# Antibody Fv variants against UPF0102 protein SYNAS_23220

The target is the bacterial UPF0102 protein SYNAS_23220.

Target sequence: MIFRMTQNLRTGKLGEQMAAAYLEEAGYRILEQNYRCRFGEIDIIARDGDTIVFVEVKSRRSDKYGLPQLAVGPDKQMRISKISLFYLQTKRLDSYNARFDVVAVSLKPEGCRIELIKDAFELAYGR

Starting Fv, with heavy (H:) and light (L:) chains each numbered sequentially: VH: QVQLVQSGAEVKKPGASVKVSCKAFGYTDTDYIIHWVRQAPGQGLEWVGWIDIEDGESNYAQKFQGRVTMTRDTSISTAYMELSRLRSDDTAVYYCAREKPVSKSLHIWGQGTMVTVSS VL: DIQMTQSPSSVSASVGDRVTIACRASESIDFYLNWYQQRPGKAPQLLIYAIYLLKSGVPSRFSGSGSGTDFTLTINSLQPEDFATYYCQQGASDTWTFGGGTKLEIK

This is the structural model for those sequences.
Amino acid sequence: MIFRMTQNLRTGKLGEQMAAAYLEEAGYRILEQNYRCRFGEIDIIARDGDTIVFVEVKSRRSDKYGLPQLAVGPDKQMRISKISLFYLQTKRLDSYNARFDVVAVSLKPEGCRIELIKDAFELAYGR
Amino acid sequence: QVQLVQSGAEVKKPGASVKVSCKAFGYTDTDYIIHWVRQAPGQGLEWVGWIDIEDGESNYAQKFQGRVTMTRDTSISTAYMELSRLRSDDTAVYYCAREKPVSKSLHIWGQGTMVTVSS
Amino acid sequence: DIQMTQSPSSVSASVGDRVTIACRASESIDFYLNWYQQRPGKAPQLLIYAIYLLKSGVPSRFSGSGSGTDFTLTINSLQPEDFATYYCQQGASDTWTFGGGTKLEIK
């Protein structure tokens, strides 16, 4: 149990680093990793051209890609939306377009697989 | 897309210096790092050092400390590597390459510049 | 400096074979382990980054594995275009180093 928990935590950190390297290869410029504020945390903040992208990194349980495994729940969407607005205001980036992406990472003994879902959900805050 | 184009081949005598250029195309800012890597004929890859294009800071492999100088001219998007007091064992192809900072990998490579040092 | 030791220095293999190339670092390099392919007369090209990740366009018969100090590049079902020299590289320290290379020749 302790070994499995430690592996999950290390895989989570390694998974986030793999996601960042993958996004960089895909043409994103990484701005922040593990951004924290009083409203919570965002895994990766990046720039894709003229768009500021807020990225949730998710662990997959299966090697098969699919939208249900990549979905971000309504509560998490709301939290990420709130954090993103705070980040944009604080960094004076509020004139930029914004987008929310998901990166799914599977780190298993047989290999590493990554799927990027651009524009995975819309801004939820302030409805 | 970014492309790196290097200056042409050079033939030099021992004791001379050589300056190789590396021009970046398709790049709109100065926030990147260029590495220099050489390869003697029939041999492996040898890291020479890097230069940060934005601030001009550089770091060199110990073997080249005191003989190599890396510079840049941001107005023409060009990095330079100068190697002085050349010896015959400096004969090599010299590559420039651009770093991807998260993976610490060399994603884009120049075509290489042959430098021949012979008496 | 972190020494990168590749083995073997050369290997002869046939089309369809499976080849494994080892790379050992003198100290832990975290995930900063990259693999390059160099065909004769050409500049090196990035093949695998961050231990595991294939650069765009690299066929799935290539894979990377390992952790800490011990890393492996595997090529399943060799193709004629795979006969080249392969290098590992670490970017963990201020001074980067390459492995000595592994030349893969057709048998």
């Amino acid at each position: 149990m302790i070994f499995r928990m430690t592996q999950n935590l290390r895989t989570g950190k390694l998974g986030e680093q793999m996601a960042a390297a993958y996004l960089e290869e895909a043409g994103y410029r990484i701005l922040e990793q593990n951004y924290r504020c009083r409203f919570g945390e965002i895994d990766i903040i990046a720039r894709d051209g003229d768009t500021i992208v807020f990225v949730e990194v998710k662990s997959r349980r299966s090697d098969k890609y699919g939208l249900p495994q990549l979905a971000v729940g309504p509560d998490k969407q709301m939290r990420i939306s709130k954090i993103s607005l705070f980040y944009l205001q604080t960094k004076r980036l509020d004139s930029y377009n914004a987008r929310f992406d998901v990166v799914a990472v599977s780190l298993k003994p047989e290999g590493c697989r990554i799927e990027l879902i651009k524009d995975a959900f819309e801004l939820a805050y302030g409805r | 897309q970014v492309q790196l184009v290097q200056s042409g081949a050079e033939v030099k005598k021992p004791g001379a210096s050589v300056k190789v250029s590396c021009k970046a195309f398709g790049y709109t800012d100065t926030d990147y790092i260029i590495h220099w890597v050489r390869q003697a004929p029939g041999q492996g890859l040898e890291w020479v050092g890097w230069i940060d294009i934005e601030d001009g800071e550089s770091n060199y492999a110990q073997k080249f400390q005191g003989r190599v100088t890396m510079t840049r001219d941001t107005s023409i998007s060009t990095a330079y590597m100068e190697l002085s007091r050349l010896r015959s064992d400096d004969t090599a192809v010299y590559y420039c390459a651009r770093e991807k900072p998260v993976s610490k990998s060399l994603h884009i490579w120049g075509q290489g510049t042959m430098v021949t040092v012979s008496s | 400096d972190i020494q990168m030791t590749q083995s073997p220095s050369s290997v002869s293999a046939s089309v369809g074979d499976r080849v494994t190339i080892a790379c050992r670092a003198s100290e832990s390099i975290d995930f900063y382990l990259n693999w390059y392919q160099q065909r004769p007369g050409k500049a090196p090209q990035l093949l695998i980054y961050a231990i595991y990740l294939l650069k765009s366009g690299v066929p799935s018969r290539f894979s990377g594995s390992g952790s800490g100090t011990d890393f492996t590049l595997t090529i399943n079902s060799l193709q004629p275009e795979d006969f080249a020299t392969y290098y590992c590289q670490q970017g963990a320290s201020d001074t980067w180093t390459f492995g000595g290379g592994t030349k893969l020749e057709i048998k």

All structures and effects on binding described here come from computational prediction, and none has been measured.

## Round 1. H:P101R + H:H107D

Both mutations lie in CDR-H3, where H:Pro101 rests against target Glu24 and H:His107 hydrogen-bonds to target Glu25. The variant is predicted to be a better binder than the starting design and becomes the parent.

H:Arg101 forms a backbone hydrogen bond to target Glu24, while H:Ser103 loses one. H:Asp107 brings a like charge close to target Glu25, but L:Lys55 gains a salt bridge to that glutamate. The new interactions may outweigh the repulsion, although neither mutation can be credited alone.

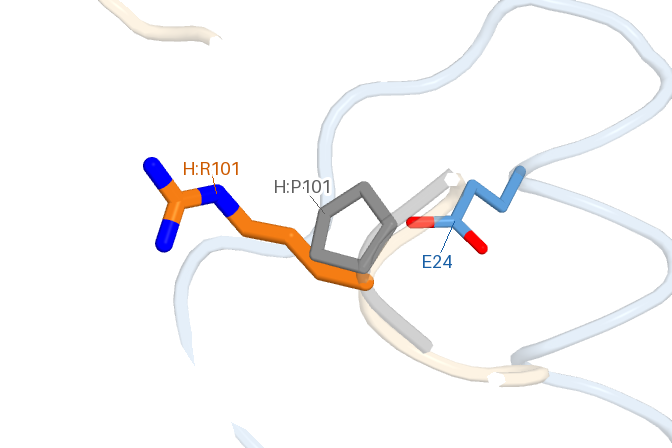
H:P101R beside target Glu24, with the old side chain in gray, the new one in orange and the target in blue. Here and below, any dashes link polar atoms that lie close in one sampled model; the discussion ignores those that don't recur across predictions.

## Round 2. H:S103N

In the parent, H:Ser103 of CDR-H3 only grazes target Ala21 and Glu24. On this prediction, H:S103N would make binding much weaker, and the parent is retained.

The variant cannot be placed on the target with confidence, so its contacts are unknown. One possibility is that the space beside the target helix admits serine but not the larger amide.

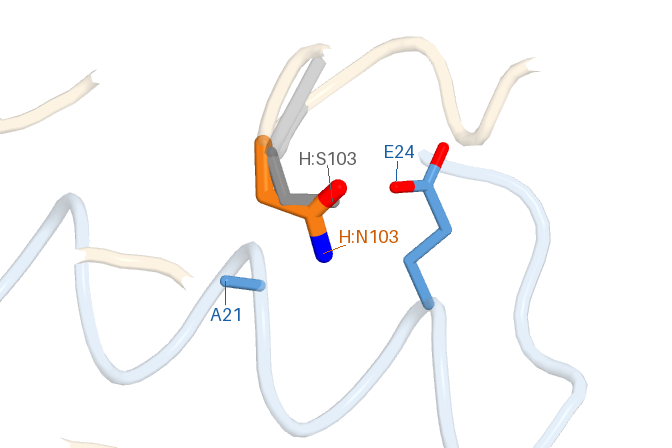
H:S103N with target Ala21 and Glu24.

## Round 3. H:R101K + H:V102L

H:Arg101 and H:Val102 each make a backbone hydrogen bond to target Glu24, and the valine also lies against target Ala20, Ala21, Glu24 and Ile30. The variant is dropped, as it is predicted to bind far worse.

H:Lys101 and H:Leu102 keep the same interactions, so the contacts do not explain the loss. Leucine may fit this surface less well, or lysine may be a poor substitute for arginine.

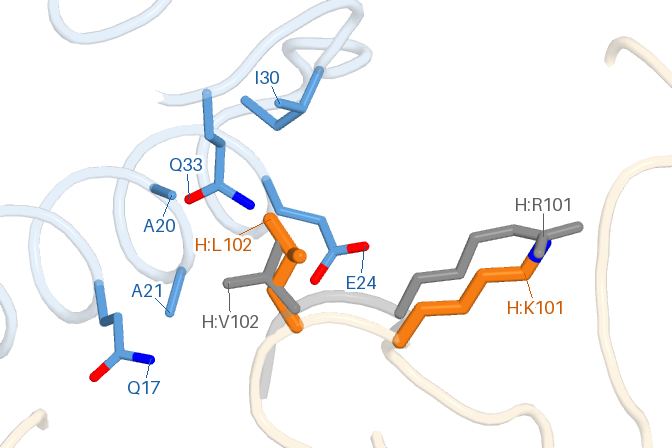
H:R101K + H:V102L with target Ala20, Ala21, Glu24, Ile30 and nearby residues.

## Round 4. L:Y52H + L:L53A

In CDR-L2, L:Tyr52 contacts target Met18, Gly111 and Cys112, while L:Leu53 contacts target Met18, Cys112 and Ile114. In the model, this pair of mutations strongly disfavors binding and is not carried forward.

No reliable binding pose emerges. Both replacements reduce nonpolar surface, which plausibly leaves the hydrophobic patch between the target's helix and strand poorly covered.

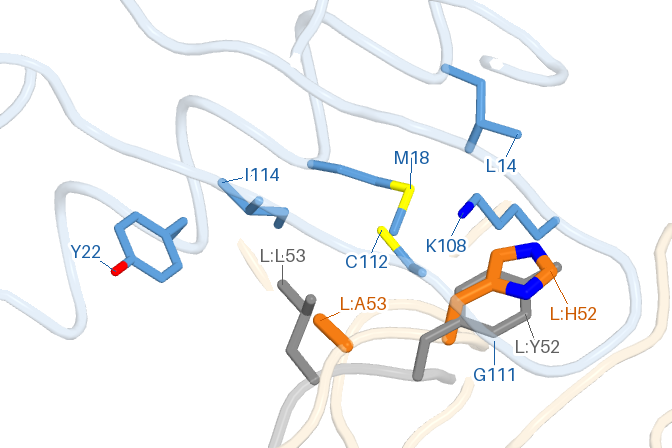
L:Y52H + L:L53A at the target surface around Met18, Gly111, Cys112 and Ile114.

## Round 5. H:R101Y + L:S56D

The original residues both make backbone hydrogen bonds, H:Arg101 to target Glu24 and L:Ser56, in CDR-L2, to target Glu25. The mutations seem to diminish predicted affinity, so the parent stands.

H:Tyr101 preserves its hydrogen bond, whereas L:Asp56 has no stable contact with the target. Removing a positive charge and adding a negative one probably suits this acidic part of the helix poorly, though the two effects cannot be separated.

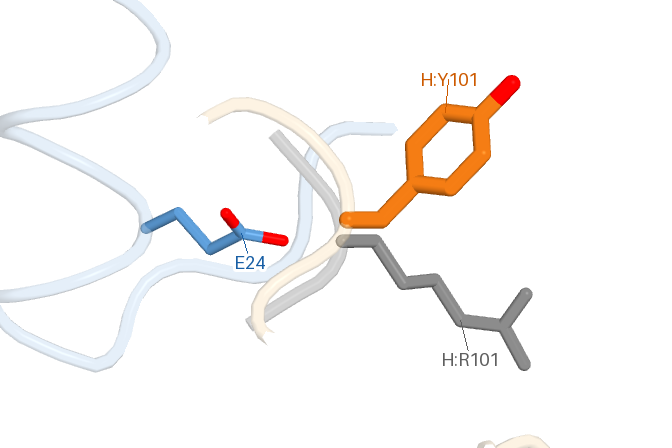
H:R101Y beside target Glu24.

## Round 6. H:D31V + L:K55H

H:Asp31 in CDR-H1 lies against target Arg29 and forms a salt bridge with it, and L:Lys55 in CDR-L2 forms another with target Glu25. The variant is computed to be about as good a binder as the parent, which is retained.

H:Val31 makes no persistent contact, and L:His55 hydrogen-bonds to target Glu25. Losing these salt bridges at so little cost suggests that they contribute modestly, as is common for exposed ion pairs, or that the new hydrogen bond compensates.

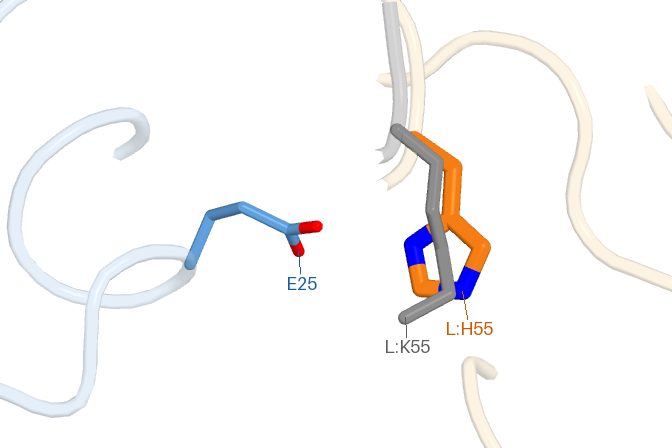
L:K55H beside target Glu25.

## Round 7. H:D55S + H:R101H

H:Asp55 in CDR-H2 has no consistent target contact, while H:Arg101 has its backbone hydrogen bond to target Glu24. On this prediction, the pair would weaken binding, and it is set aside.

H:Ser55 is likewise unengaged and H:His101 keeps the hydrogen bond, leaving no explanation in the contacts. The loss of positive charge near the target glutamates may matter, but charge alone would not account for the lysine-containing variant of round 3.

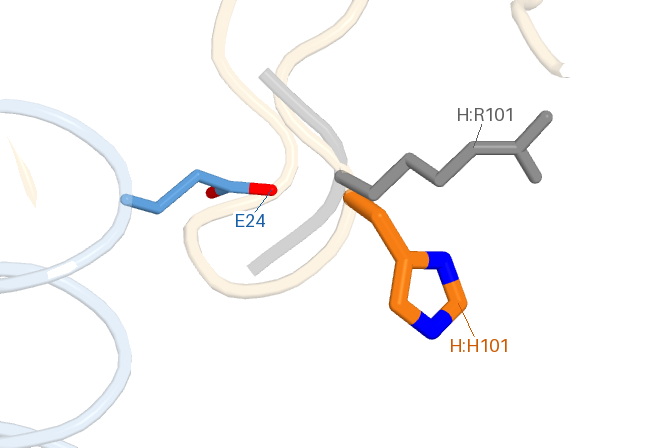
H:R101H beside target Glu24.

## Round 8. H:V102Y + L:S56T

H:Val102 sits against target Ala20, Ala21, Glu24 and Ile30, and L:Ser56 has a backbone hydrogen bond to target Glu25. The variant is kept as the new parent, being predicted to bind better.

H:Tyr102 retains the valine's interactions and extends to target Gln33. L:Thr56 keeps the backbone bond and gains a further hydrogen bond to target Glu25, while L:Leu53 loses contact with target Cys112. The broader aromatic surface, the added hydrogen bond or both could underlie the gain.

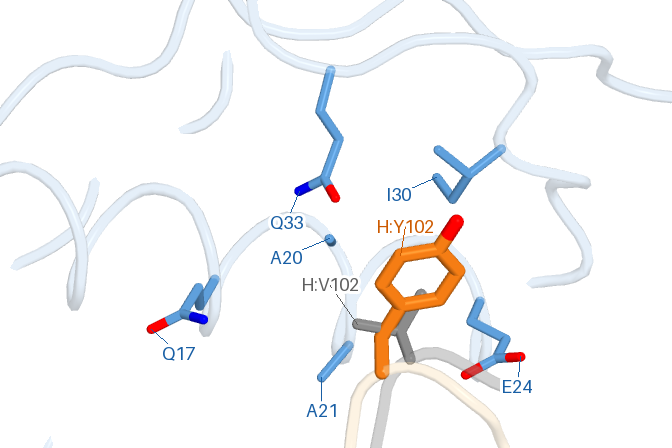
H:V102Y with target Gln17, Ala20, Ala21, Glu24, Ile30 and Gln33.

## Round 9. L:Y52R + L:L53P

In this parent, L:Tyr52 covers target Met18, Gly111 and Cys112, and L:Leu53 touches target Met18, Tyr22 and Ile114. These CDR-L2 mutations are predicted to disfavor binding heavily, and the parent is unchanged.

The model finds no dependable arrangement for the complex. Arginine would put a charge on a largely nonpolar patch, and proline could distort the loop. As in round 4, giving up the tyrosine and leucine together appears costly.

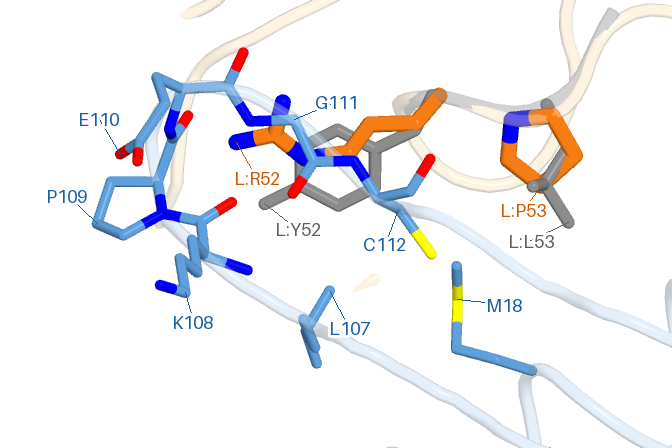
L:Y52R + L:L53P superimposed on the parent's pose, with target Met18 and the segment from Leu107 to Cys112.

## Round 10. L:Y49K

L:Tyr49, a framework residue just before CDR-L2, leans on target Ala21 and Glu25. L:Y49K seems to diminish modelled affinity sharply and is discarded.

The variant's position on the target is uncertain. Although lysine could in principle pair with target Glu25, this single mutation suggests that a flat ring against the helix is worth more here than a complementary charge.

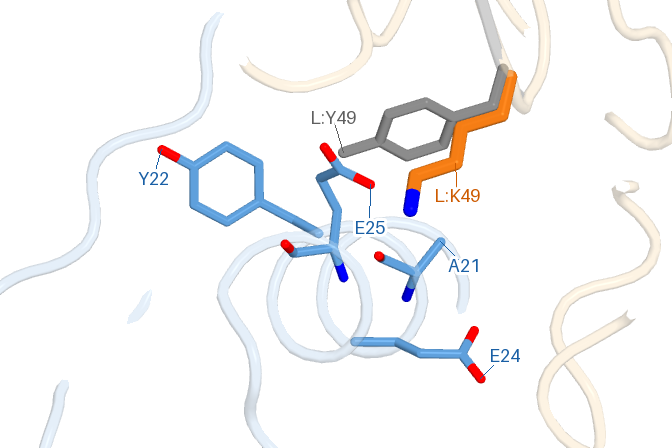
L:Y49K superimposed on the parent's pose, with target Ala21, Tyr22, Glu24 and Glu25.

## Round 11. H:Y102L

H:Tyr102 spans target Ala20, Ala21 and Glu24 on the helix and the strand residues Ile30 and Gln33. The H:Y102L variant is predicted to be a far worse binder than the parent, so tyrosine stays.

H:Leu102 keeps the other contacts, including the backbone hydrogen bond to target Glu24, but falls short of target Gln33. That loss may be only part of the cause, since valine also lacks this contact and the leucine-containing variant of round 3 falls well below its valine parent. The shape of leucine may itself be unsuitable.

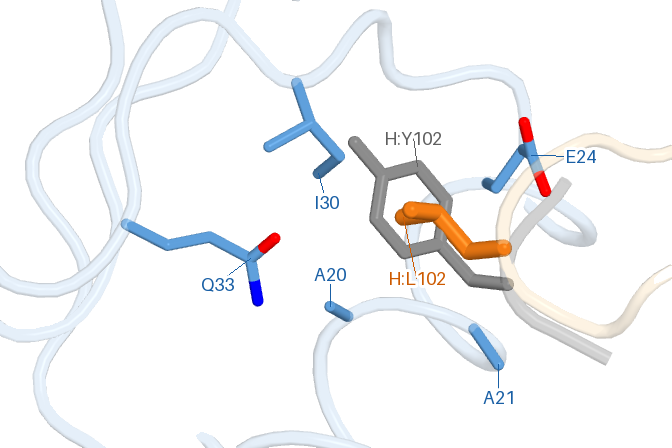
H:Y102L with target Ala20, Ala21, Glu24, Ile30 and Gln33.

## Round 12. H:K100L

H:Lys100 in CDR-H3 rests against target Glu24. On this prediction, H:K100L would make binding stronger, and the variant becomes the parent.

H:Leu100 contacts both target Glu24 and Glu25, and H:Asp31 regains close contact with target Arg29. The lysine forms no salt bridge with the target despite the nearby acids, so this position probably rewards a snug fit against the glutamates' aliphatic portions more than charge.

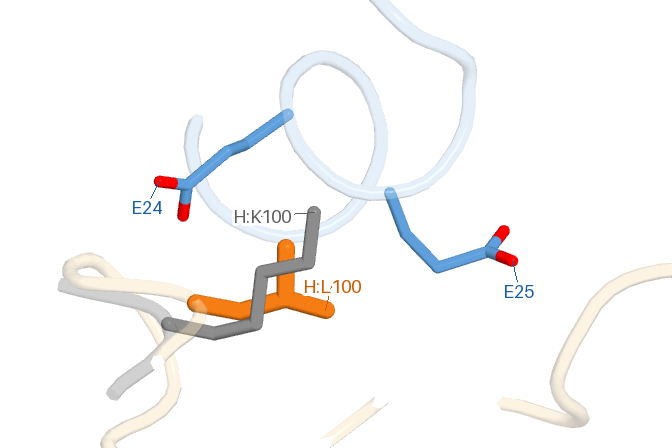
H:K100L with target Glu24 and Glu25.

## Round 13. H:L100I + L:D30E

H:Leu100 lies across target Glu24 and Glu25, while L:Asp30 in CDR-L1 only brushes target Gln17. The variant is dropped, with much poorer predicted binding.

H:Ile100 touches target Glu24 but not Glu25, H:Tyr102 no longer packs against target Glu24, and L:Glu30 has no lasting contact. The β-branch of isoleucine may disturb the seating of CDR-H3, although a contribution from L:D30E cannot be excluded.

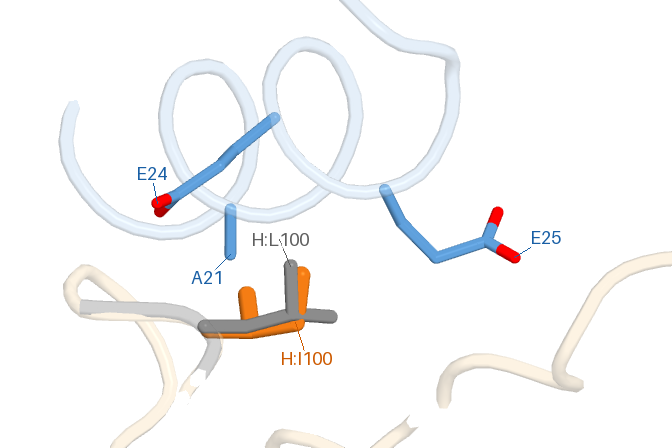
H:L100I with target Ala21, Glu24 and Glu25.

## Round 14. L:L53Y + L:T56H

L:Leu53 contacts target Met18 and Ile114, and L:Thr56 hydrogen-bonds to target Glu25. Together, the mutations strongly disfavor binding in the model, and the parent is retained.

L:Tyr53 adds a contact with target Cys112, but L:His56 keeps only the backbone bond to target Glu25. L:Ala50 also loses target Met18, and L:Lys55 loses its salt bridge to target Glu25. The bulkier side chains may displace CDR-L2 at the expense of their neighbors.

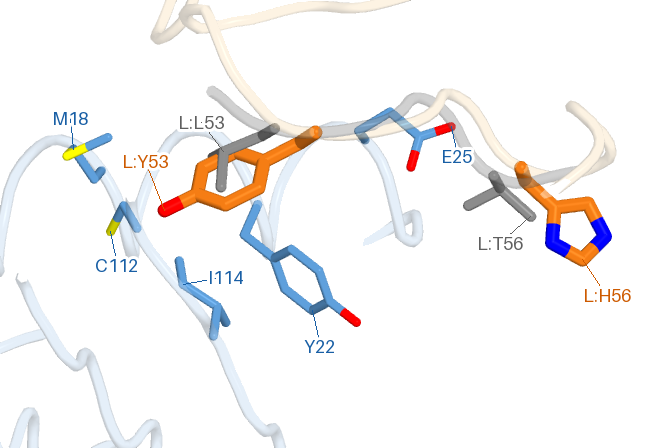
L:L53Y + L:T56H with target Met18, Tyr22, Glu25, Cys112 and Ile114.

## Final design and target preferences

The best design is that of round 12, carrying H:K100L + H:P101R + H:V102Y + H:H107D + L:S56T. It is predicted to bind far better than the starting Fv, and its interface is modelled with confidence.

Final sequence: VH: QVQLVQSGAEVKKPGASVKVSCKAFGYTDTDYIIHWVRQAPGQGLEWVGWIDIEDGESNYAQKFQGRVTMTRDTSISTAYMELSRLRSDDTAVYYCARELRYSKSLDIWGQGTMVTVSS VL: DIQMTQSPSSVSASVGDRVTIACRASESIDFYLNWYQQRPGKAPQLLIYAIYLLKTGVPSRFSGSGSGTDFTLTINSLQPEDFATYYCQQGASDTWTFGGGTKLEIK

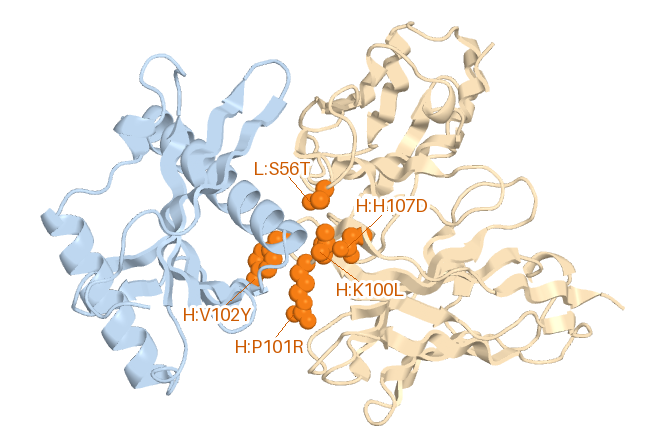
The final complex, with the target in pale blue, the Fv in pale orange and side chains that differ from the start as orange spheres.

The predictions favor a binder that fits closely along the target helix from Leu14 to Glu25 and reaches the adjacent strands. In CDR-H3, they favor leucine at H:100 against target Glu24 and Glu25, tyrosine at H:102 extending to target Ile30 and Gln33, and a small serine at H:103. Arginine is preferred at H:101, though only on the evidence of paired mutations.

On the light chain, the predictions favor aromatic L:Tyr49 against the helix, and L:Tyr52 with L:Leu53 over the nonpolar patch at target Met18, which L:Phe31 and L:Ala50 also touch. A small hydroxyl side chain at L:56 suits target Glu25. Salt bridges join H:Asp29 and H:Asp31 to target Arg29 and L:Lys55 to target Glu25, but those of H:Asp31 and L:Lys55 appear replaceable.

The predictions argue against lysine at L:49, leucine at H:102 and asparagine at H:103. Paired mutations also caution against losing the nonpolar cover at L:52 and L:53, enlarging L:53 and L:56 together, or placing isoleucine at H:100 or aspartate at L:56.